How can a small protein grip a surface made mostly of loops, where nonpolar side chains mingle with positive charges and exposed backbone? This is the problem that a DUF4468 domain-containing protein from Alistipes poses for a 63-residue minibinder.

Target sequence: MKKLVLVTLFLFSLPYFAYCQYFELTPSGMKSLIEPEGADYLVLNFPDKSQSELFDAAHDYVVSSFNSAKDVMSESEPNVLSLKAAMPFKLSNGFVKYDAILNYKYNILFKEGRVRVEFHLLDFIVLPTNGNVPKFSFGLVRQNISMQGVFTKQGKIIKVGGEDTKRTIEDYANRLTQGLAEAITGVANNDW

Starting binder: MIKVELKSKKGNLYEIQIDDGVARVYSKDPETGKPTNQVFHIDVEDDEIEEVIKFFKKEFSKL

The two are predicted to dock like this:
């Protein structure tokens, strides 16, 4: 009786530590942590759902999750849903914080019982400041001295701020993908 | 460590410090002459040091 109670409590604690890591940011772009050989996509399996059901669920997720989704979304129903959108973020550069934007493309491709997901970085924009500081450009790989980055040309993380930027982009892409998966399974709708 | 001073068009004083693969720019207190806040930084390779100093002089002189 006491051993059964302890096992029950242990089982209920495990879900709070499990979460899905879908993507990792590398010098060559966003790569799957799930698919082999560093694929630039991942496949989510939903064997009990048709292609059209998958498309409709993803479409509803995007419409509900993005302001003016029709302005950022393109589609070829029921095969493809493509989102061209912006992620705002902060860059710290010494005492000054800069507002920045990552423009990205999020592709969702549908087949019977599965979806393929891709997260493509398009460009970075560093917004003007009110401060007395120089302008600079930003990119995934720092190409020259007038540019900041996440990685060096040698594929090392930039010493100052590189890890924070890398994690910010990864967290965004992973939360977007987790939200998609939950919308398809209906988990988010059932929590209320 | 490499240190380079510069002055902007508006008369603001700055100091470039290059150490351990990072170039940093500090503002300077005009009364004490000492560095205060770090206002900018960038990673730098050894073969980029002269180019980075020229870049900072150009960009901060506009301020």
């Amino acid at each position: 009786m006491k051993k059964l109670v302890l096992v029950t409590l242990f089982l209920f604690s495990l879900p709070y530590f499990a979460y899905c890591q879908y993507f990792e940011l590398t010098p060559s772009g966003m790569k799957s942590l799930i698919e082999p050989e560093g694929a630039d996509y991942l496949v989510l399996n939903f064997p009990d759902k048709s292609q059209s059901e998958l498309f409709d669920a993803a479409h509803d997720y995007v419409v509900s999750s993005f302001n003016s989704a029709k302005d950022v979304m393109s589609e070829s129903e029921p095969n493809v849903l493509s989102l061209k959108a912006a992620m705002p973020f902060k860059l710290s550069n010494g005492f000054v914080k800069y507002d920045a934007i990552l423009n990205y493309k999020y592709n969702i491709l549908f087949k019977e019982g599965r979806v393929r997901v891709e997260f493509h970085l398009l460009d970075f924009i560093v917004l003007p400041t009110n401060g007395n500081v120089p302008k600079f450009s930003f990119g995934l790989v720092r190409q020259n001295i007038s540019m900041q980055g996440v990685f060096t040309k040698q594929g090392k993380i930039i010493k100052v701020g590189g890890e924070d930027t890398k994690r910010t982009i990864e967290d965004y892409a992973n939360r977007l993908t987790q939200g998609l998966a939950e919308a398809i399974t209906g988990v988010a709708n059932n929590d209320w | 460590m490499i240190k380079v001073e510069l002055k902007s068009k508006k008369g603001n004083l700055y100091e470039i410090q290059i150490d351990d693969g990072v170039a940093r720019v500090y503002s300077k207190d005009p009364e004490t002459g000492k560095p205060t806040n770090q206002v900018f930084h960038i990673d730098v390779e050894d073969d980029e040091i002269e180019e980075v100093i020229k870049f900072f002089k150009k960009e901060f002189s506009k301020l």

Every structure and verdict here reflects a computed view of the interface, not a laboratory measurement. Each trial mutates the reference, meaning the best design so far, and only improvements are carried forward. Residues cited up to 63 are the binder's; higher numbers are the target's.

## Trial 1

Problem: What is the verdict on V39L, E45L and E48Y?

Solution: Unfavourable, with weaker predicted binding. Helix residue E48 forms a salt bridge with target R142, which tyrosine cannot reproduce, while V39 and E45 only graze the target. The variant cannot be placed reliably, so the cause stays open.

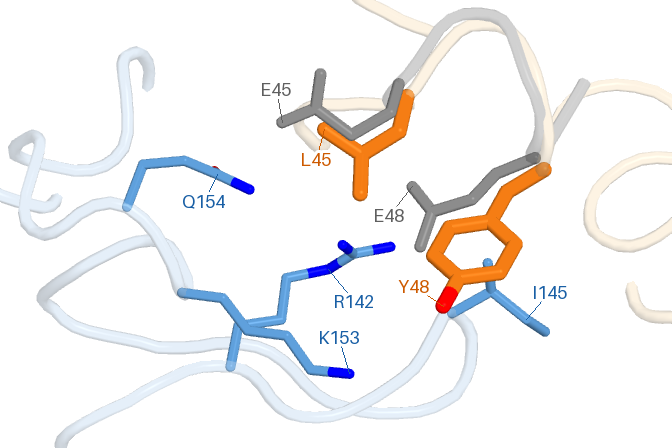
E48Y and E45L overlaid on the reference pose near target R142, I145 and Q154, with old side chains grey, new ones orange and target residues blue. Dashes in these pictures mark polar contacts in a single prediction; only those that persist from model to model count as bonds in the text.

## Trial 2

Problem: Is complex formation favoured or disfavoured by I42V and E51D?

Solution: Neither; the prediction hardly moves. Strand residue I42 lies against target R142, I145 and Q148, and helix residue E51 against I145. Both mutations shorten a side chain but preserve its character, perhaps explaining the tolerance, although the variant's position is uncertain.

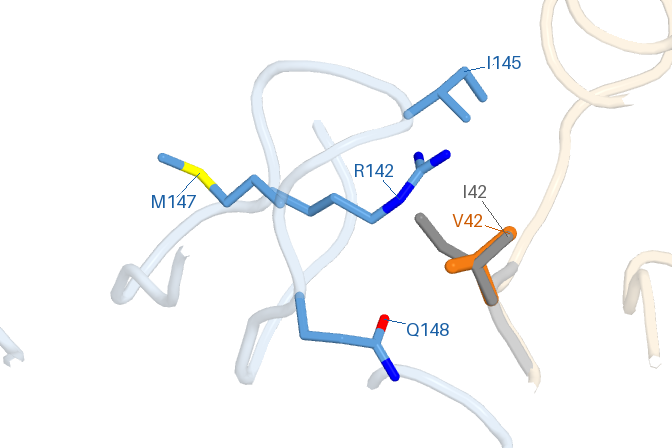
I42V beside target R142, I145, M147 and Q148.

## Trial 3

Problem: Is the variant with Q38L and V52A predicted to bind more tightly than the reference?

Solution: Yes, and it becomes the reference. Loop residue 38 still touches target G94 and hydrogen-bonds to F95, backbone to backbone; helix residue 52 still meets I145. Binder H41 even loses a hydrogen bond to N93, so the contacts leave the gain unexplained.

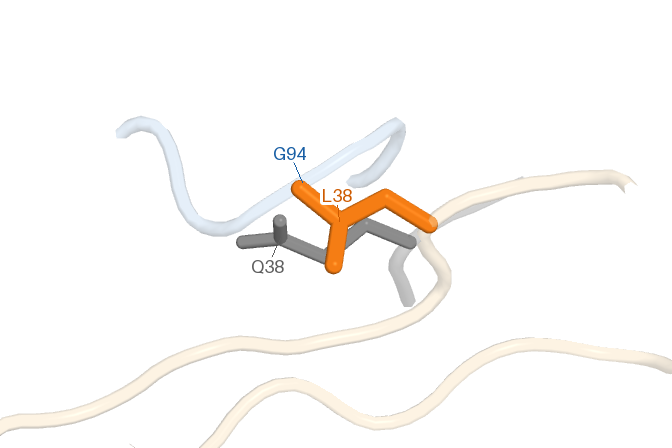
Q38L beside target G94.

## Trial 4

Problem: True or false: E45A, F60Q and L63Q cost predicted binding.

Solution: True, and the loss is large. Helix residue F60 rests on target P134 and terminal L63 on N132, whereas E45 is peripheral. Polar glutamines may suit these contacts poorly, but no dependable pose emerges to check this.

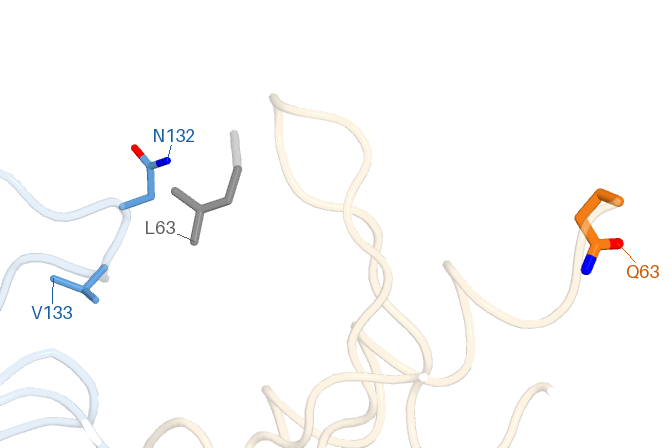
L63Q overlaid on the reference pose near target N132 and V133.

## Trial 5

Problem: What is the verdict on L38I, F40R and F60I?

Solution: Unfavourable, with far weaker predicted binding. Strand residue F40 nestles among target N93, Y98, P134 and F136, a largely nonpolar setting that plausibly resists arginine's charge. However, L38 beside G94 and F60 on P134 also change, and the new arrangement is unresolved.

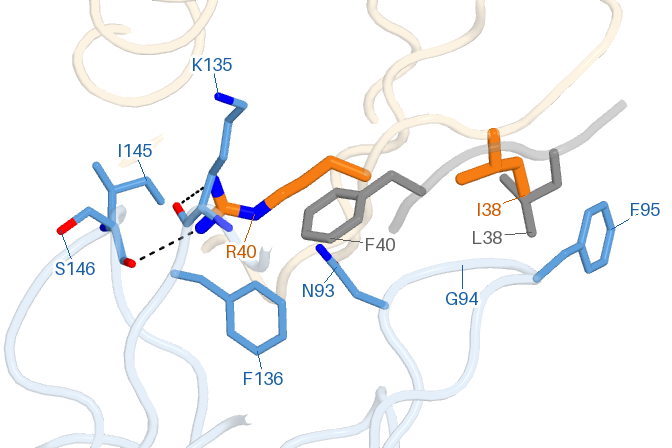
F40R and L38I with target N93, G94, F95 and F136.

## Trial 6

Problem: Do V22A and I42L favour or disfavour complex formation?

Solution: They are predicted to disfavour it. Strand residue V22 touches target K159 and V160, and the shorter alanine holds neither. L42 keeps I145 and adds Q148, so position 22 seems the likelier cause, though it is not tested alone.

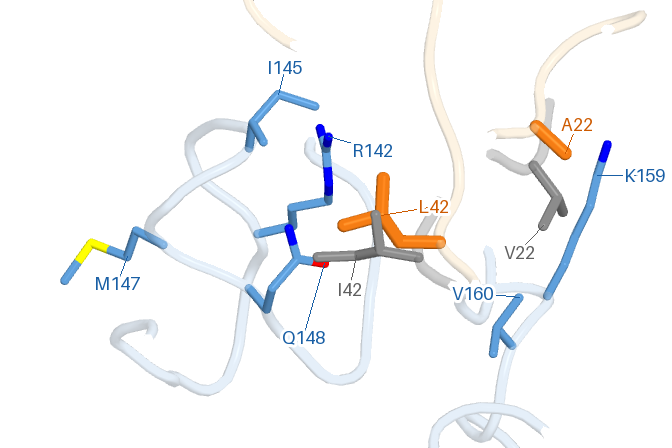
I42L and V22A with target I145, Q148, K159 and V160.

## Trial 7

Problem: Do K7T, N37M and I42F tighten modelled binding?

Solution: No, it is essentially unchanged. The F42 ring keeps target I145 and adds F136 and Q148, but loop residues 37 and 38 give up their packing against F95 and G94, respectively. These effects may cancel. Position 7 has no lasting contact either way.

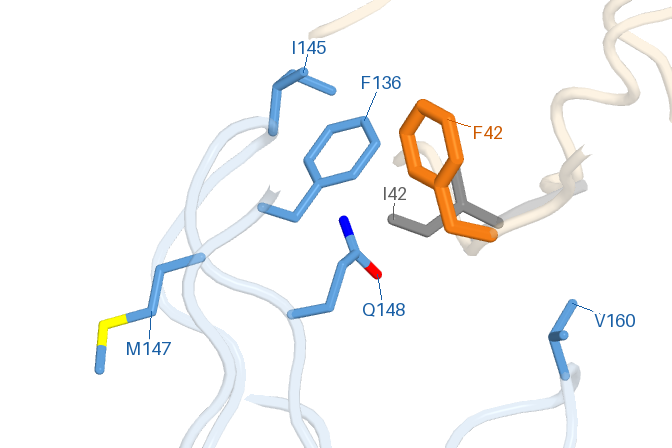
I42F among target F136, I145, M147 and Q148.

## Trial 8

Problem: True or false: I16V and H41M weaken predicted binding.

Solution: False; it improves, and both mutations join the reference. On the fourth strand, M41 keeps histidine's backbone hydrogen bond to target N93 and its contact with V160, while packing against G94 instead of N93. Flexible, nonpolar methionine may fit better, although V16, without steady target contact, could contribute indirectly.

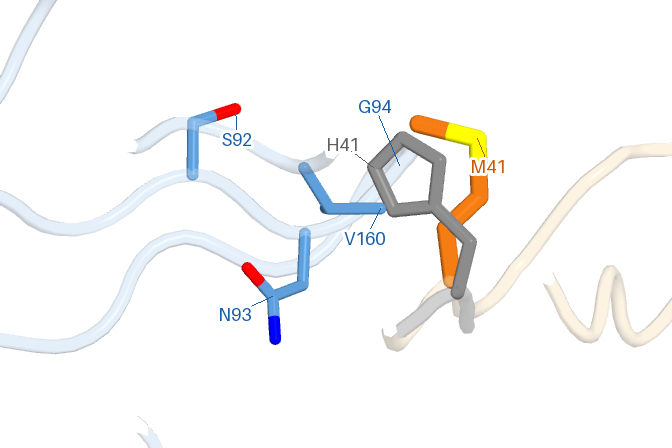
H41M beside target N93, G94 and V160.

## Trial 9

Problem: What is the verdict on E48M, E51K and L63A?

Solution: Unfavourable: computed binding falls sharply. M48 exchanges the salt bridge to target R142 for contact with N144 and I145. K51 only brushes I145, and A63 surrenders most of leucine's contact with N132 and V133. These losses may add up.

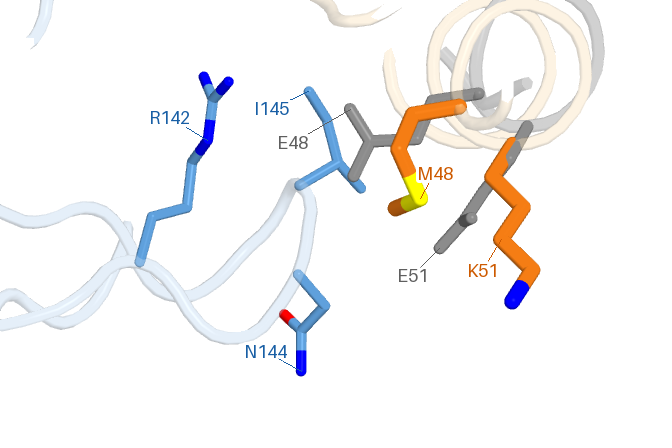
E48M and E51K near target R142, N144 and I145.

## Trial 10

Problem: Is complex formation favoured or disfavoured by S27P, I42W and S61A?

Solution: Favoured in the prediction, so all three are kept. In the reference, I42 touches only target Q148; W42 spans F136, M147 and Q148 and hydrogen-bonds to the I145 backbone. Tryptophan offers a broad ring with an NH donor that phenylalanine lacks. It probably drives the gain, since positions 27 and 61 make no steady target contact, but its effect is not isolated.

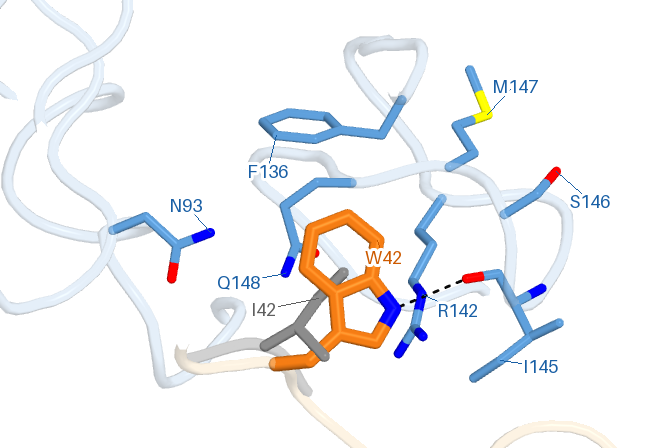
I42W among target F136, I145, M147 and Q148.

## Trial 11

Problem: Is the variant with F55Y and F60M expected to bind more tightly than the reference?

Solution: No; predicted binding is weaker. On the helix, Y55 keeps target I145 and S146, adding P134 and a hydrogen bond to the K135 backbone, while M60 retains P134. Binder V22 loses K159, but the contacts offer no clear explanation.

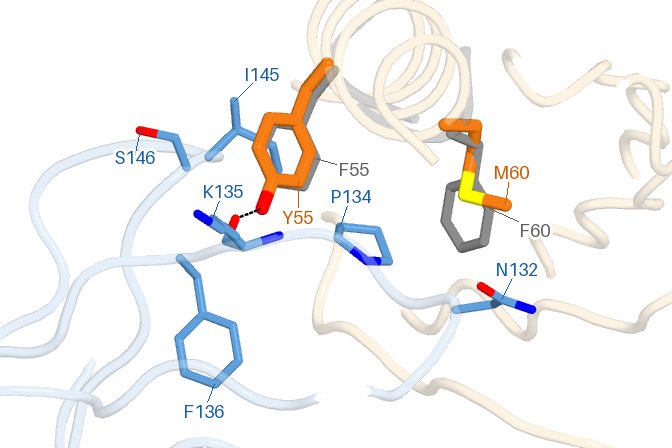
F55Y and F60M near target P134, K135, I145 and S146.

## Trial 12

Problem: True or false: D19K, F40W and W42D cost modelled binding.

Solution: True, a great deal. Small, charged aspartate is unlikely to replace tryptophan against target F136 and M147, and W40 may crowd the space beside P134. D19 has no steady contact to lose. With no trustworthy pose, these explanations remain tentative.

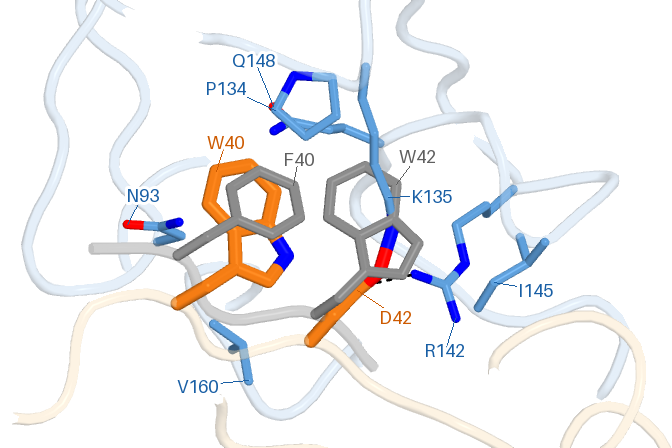
W42D and F40W with target N93, P134, I145 and Q148.

## Trial 13

Problem: What is the verdict on W42L, D43W and F55Y?

Solution: Strongly unfavourable for predicted binding. Leucine lacks the ring and donor of W42. Neighbouring D43 hydrogen-bonds to the backbone of target K159 and V160, an acceptor role that tryptophan's side chain cannot fill. Either change could matter, as could F55Y beside S146; the variant's placement is uncertain.

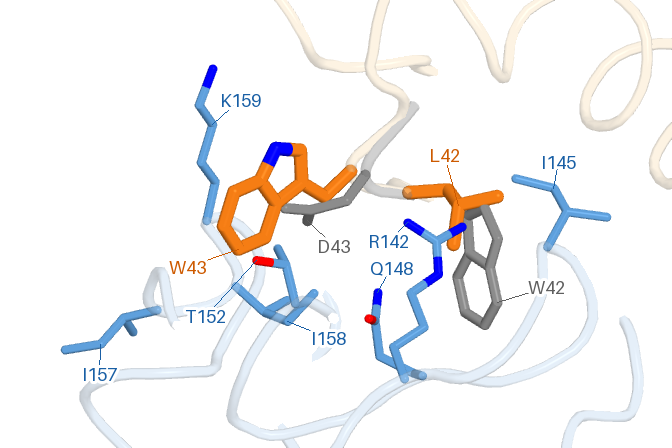
D43W and W42L overlaid on the reference pose near target R142, Q148, I158 and K159.

## Trial 14

Problem: Do L13K, D19E and K62E favour or disfavour complex formation?

Solution: They are predicted to favour it, and enter the reference. None of these strand or loop positions steadily touches the target, before or after. Elsewhere, L63 gains target P134 and E48 loses its salt bridge to R142. An effect on binder fold or surface charge is possible, but the contacts cannot settle it.

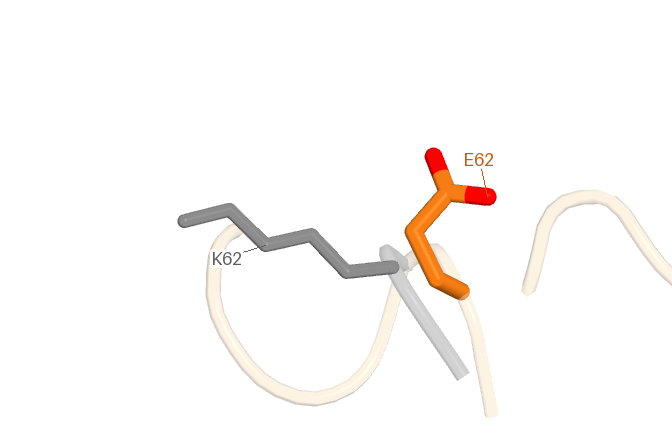
K62E, with no target residue near enough to draw.

## Trial 15

Problem: Do F40Y and E48N tighten computed binding?

Solution: No; it is far weaker. Y40 retains target P134 but loses N93 and F136, and N48 lets go of I145. Binder D43 also loses its hydrogen bond to V160, and new salt bridges elsewhere do not compensate. The added hydroxyl may fit poorly, though E48N could share the blame.

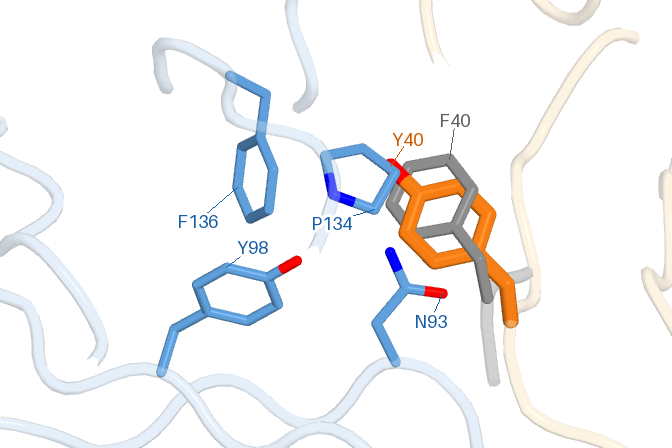
F40Y among target N93, Y98, P134 and F136.

## Trial 16

Problem: True or false: W42Q, D43S and E45I reduce predicted binding.

Solution: True, severely. Glutamine removes the ring lying against target F136 and M147, serine removes the carboxylate beside the K159 and V160 backbone, and isoleucine cannot keep the salt bridge from loop residue E45 to K159. All could contribute, but no reliable complex is obtained.

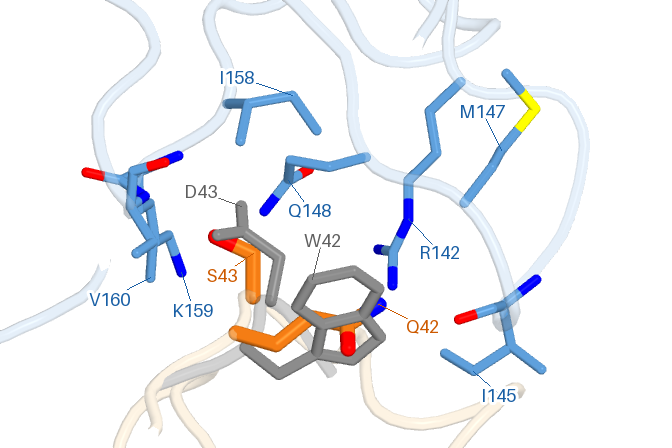
W42Q and D43S overlaid on the reference pose near target M147, Q148, K159 and V160.

## Trial 17

Problem: What is the verdict on D20I, F40L and W42L?

Solution: Unfavourable, with much weaker modelled binding. Loop residue 20 loses its backbone hydrogen bond to target K159, and the binder relocates: L40 meets E182 and V187, while L42 meets N189 and W192. This suggests that nonpolar character alone may not replace the two rings that lie against F136 in the reference.

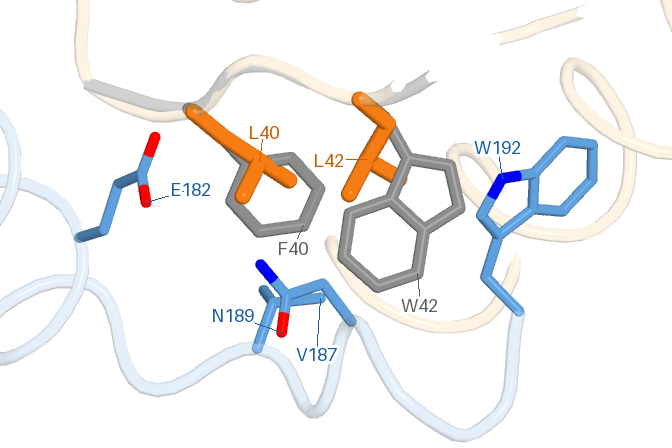
W42L and F40L near target E182, V187, N189 and W192, with the old binder overlaid on the new pose.

## What the target wants

The best design comes from trial 14 and is predicted to bind far better than the start, with a confidently modelled interface. It carries L13K, I16V, D19E, S27P, Q38L, H41M, I42W, V52A, S61A and K62E.

Final binder: MIKVELKSKKGNKYEVQIEDGVARVYPKDPETGKPTNLVFMWDVEDDEIEEAIKFFKKEFAEL

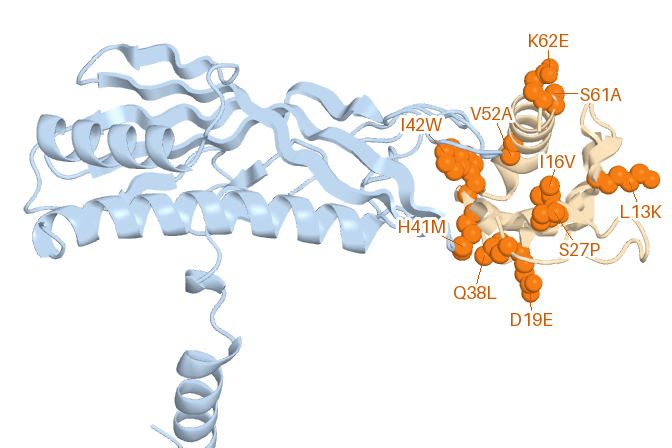
The final complex, with the target pale blue, the binder pale orange and mutated side chains as orange spheres.

The predictions favour an interface centred on the binder's fourth strand: phenylalanine at 40 against target N93, P134 and F136; methionine at 41 against G94 and V160; tryptophan at 42, pairing broad packing with a hydrogen bond to I145; and aspartate at 43 facing the K159 and V160 backbone. Nonpolar V22, F55, F60 and L63 support this core.

Because mutations always come in groups, these preferences are inferences. The predictions discourage replacing F40, even with another aromatic, giving up W42 or D43, and making the supporting residues smaller or more polar. Extra hydrogen bonds or salt bridges at the rim do not guarantee better predicted binding.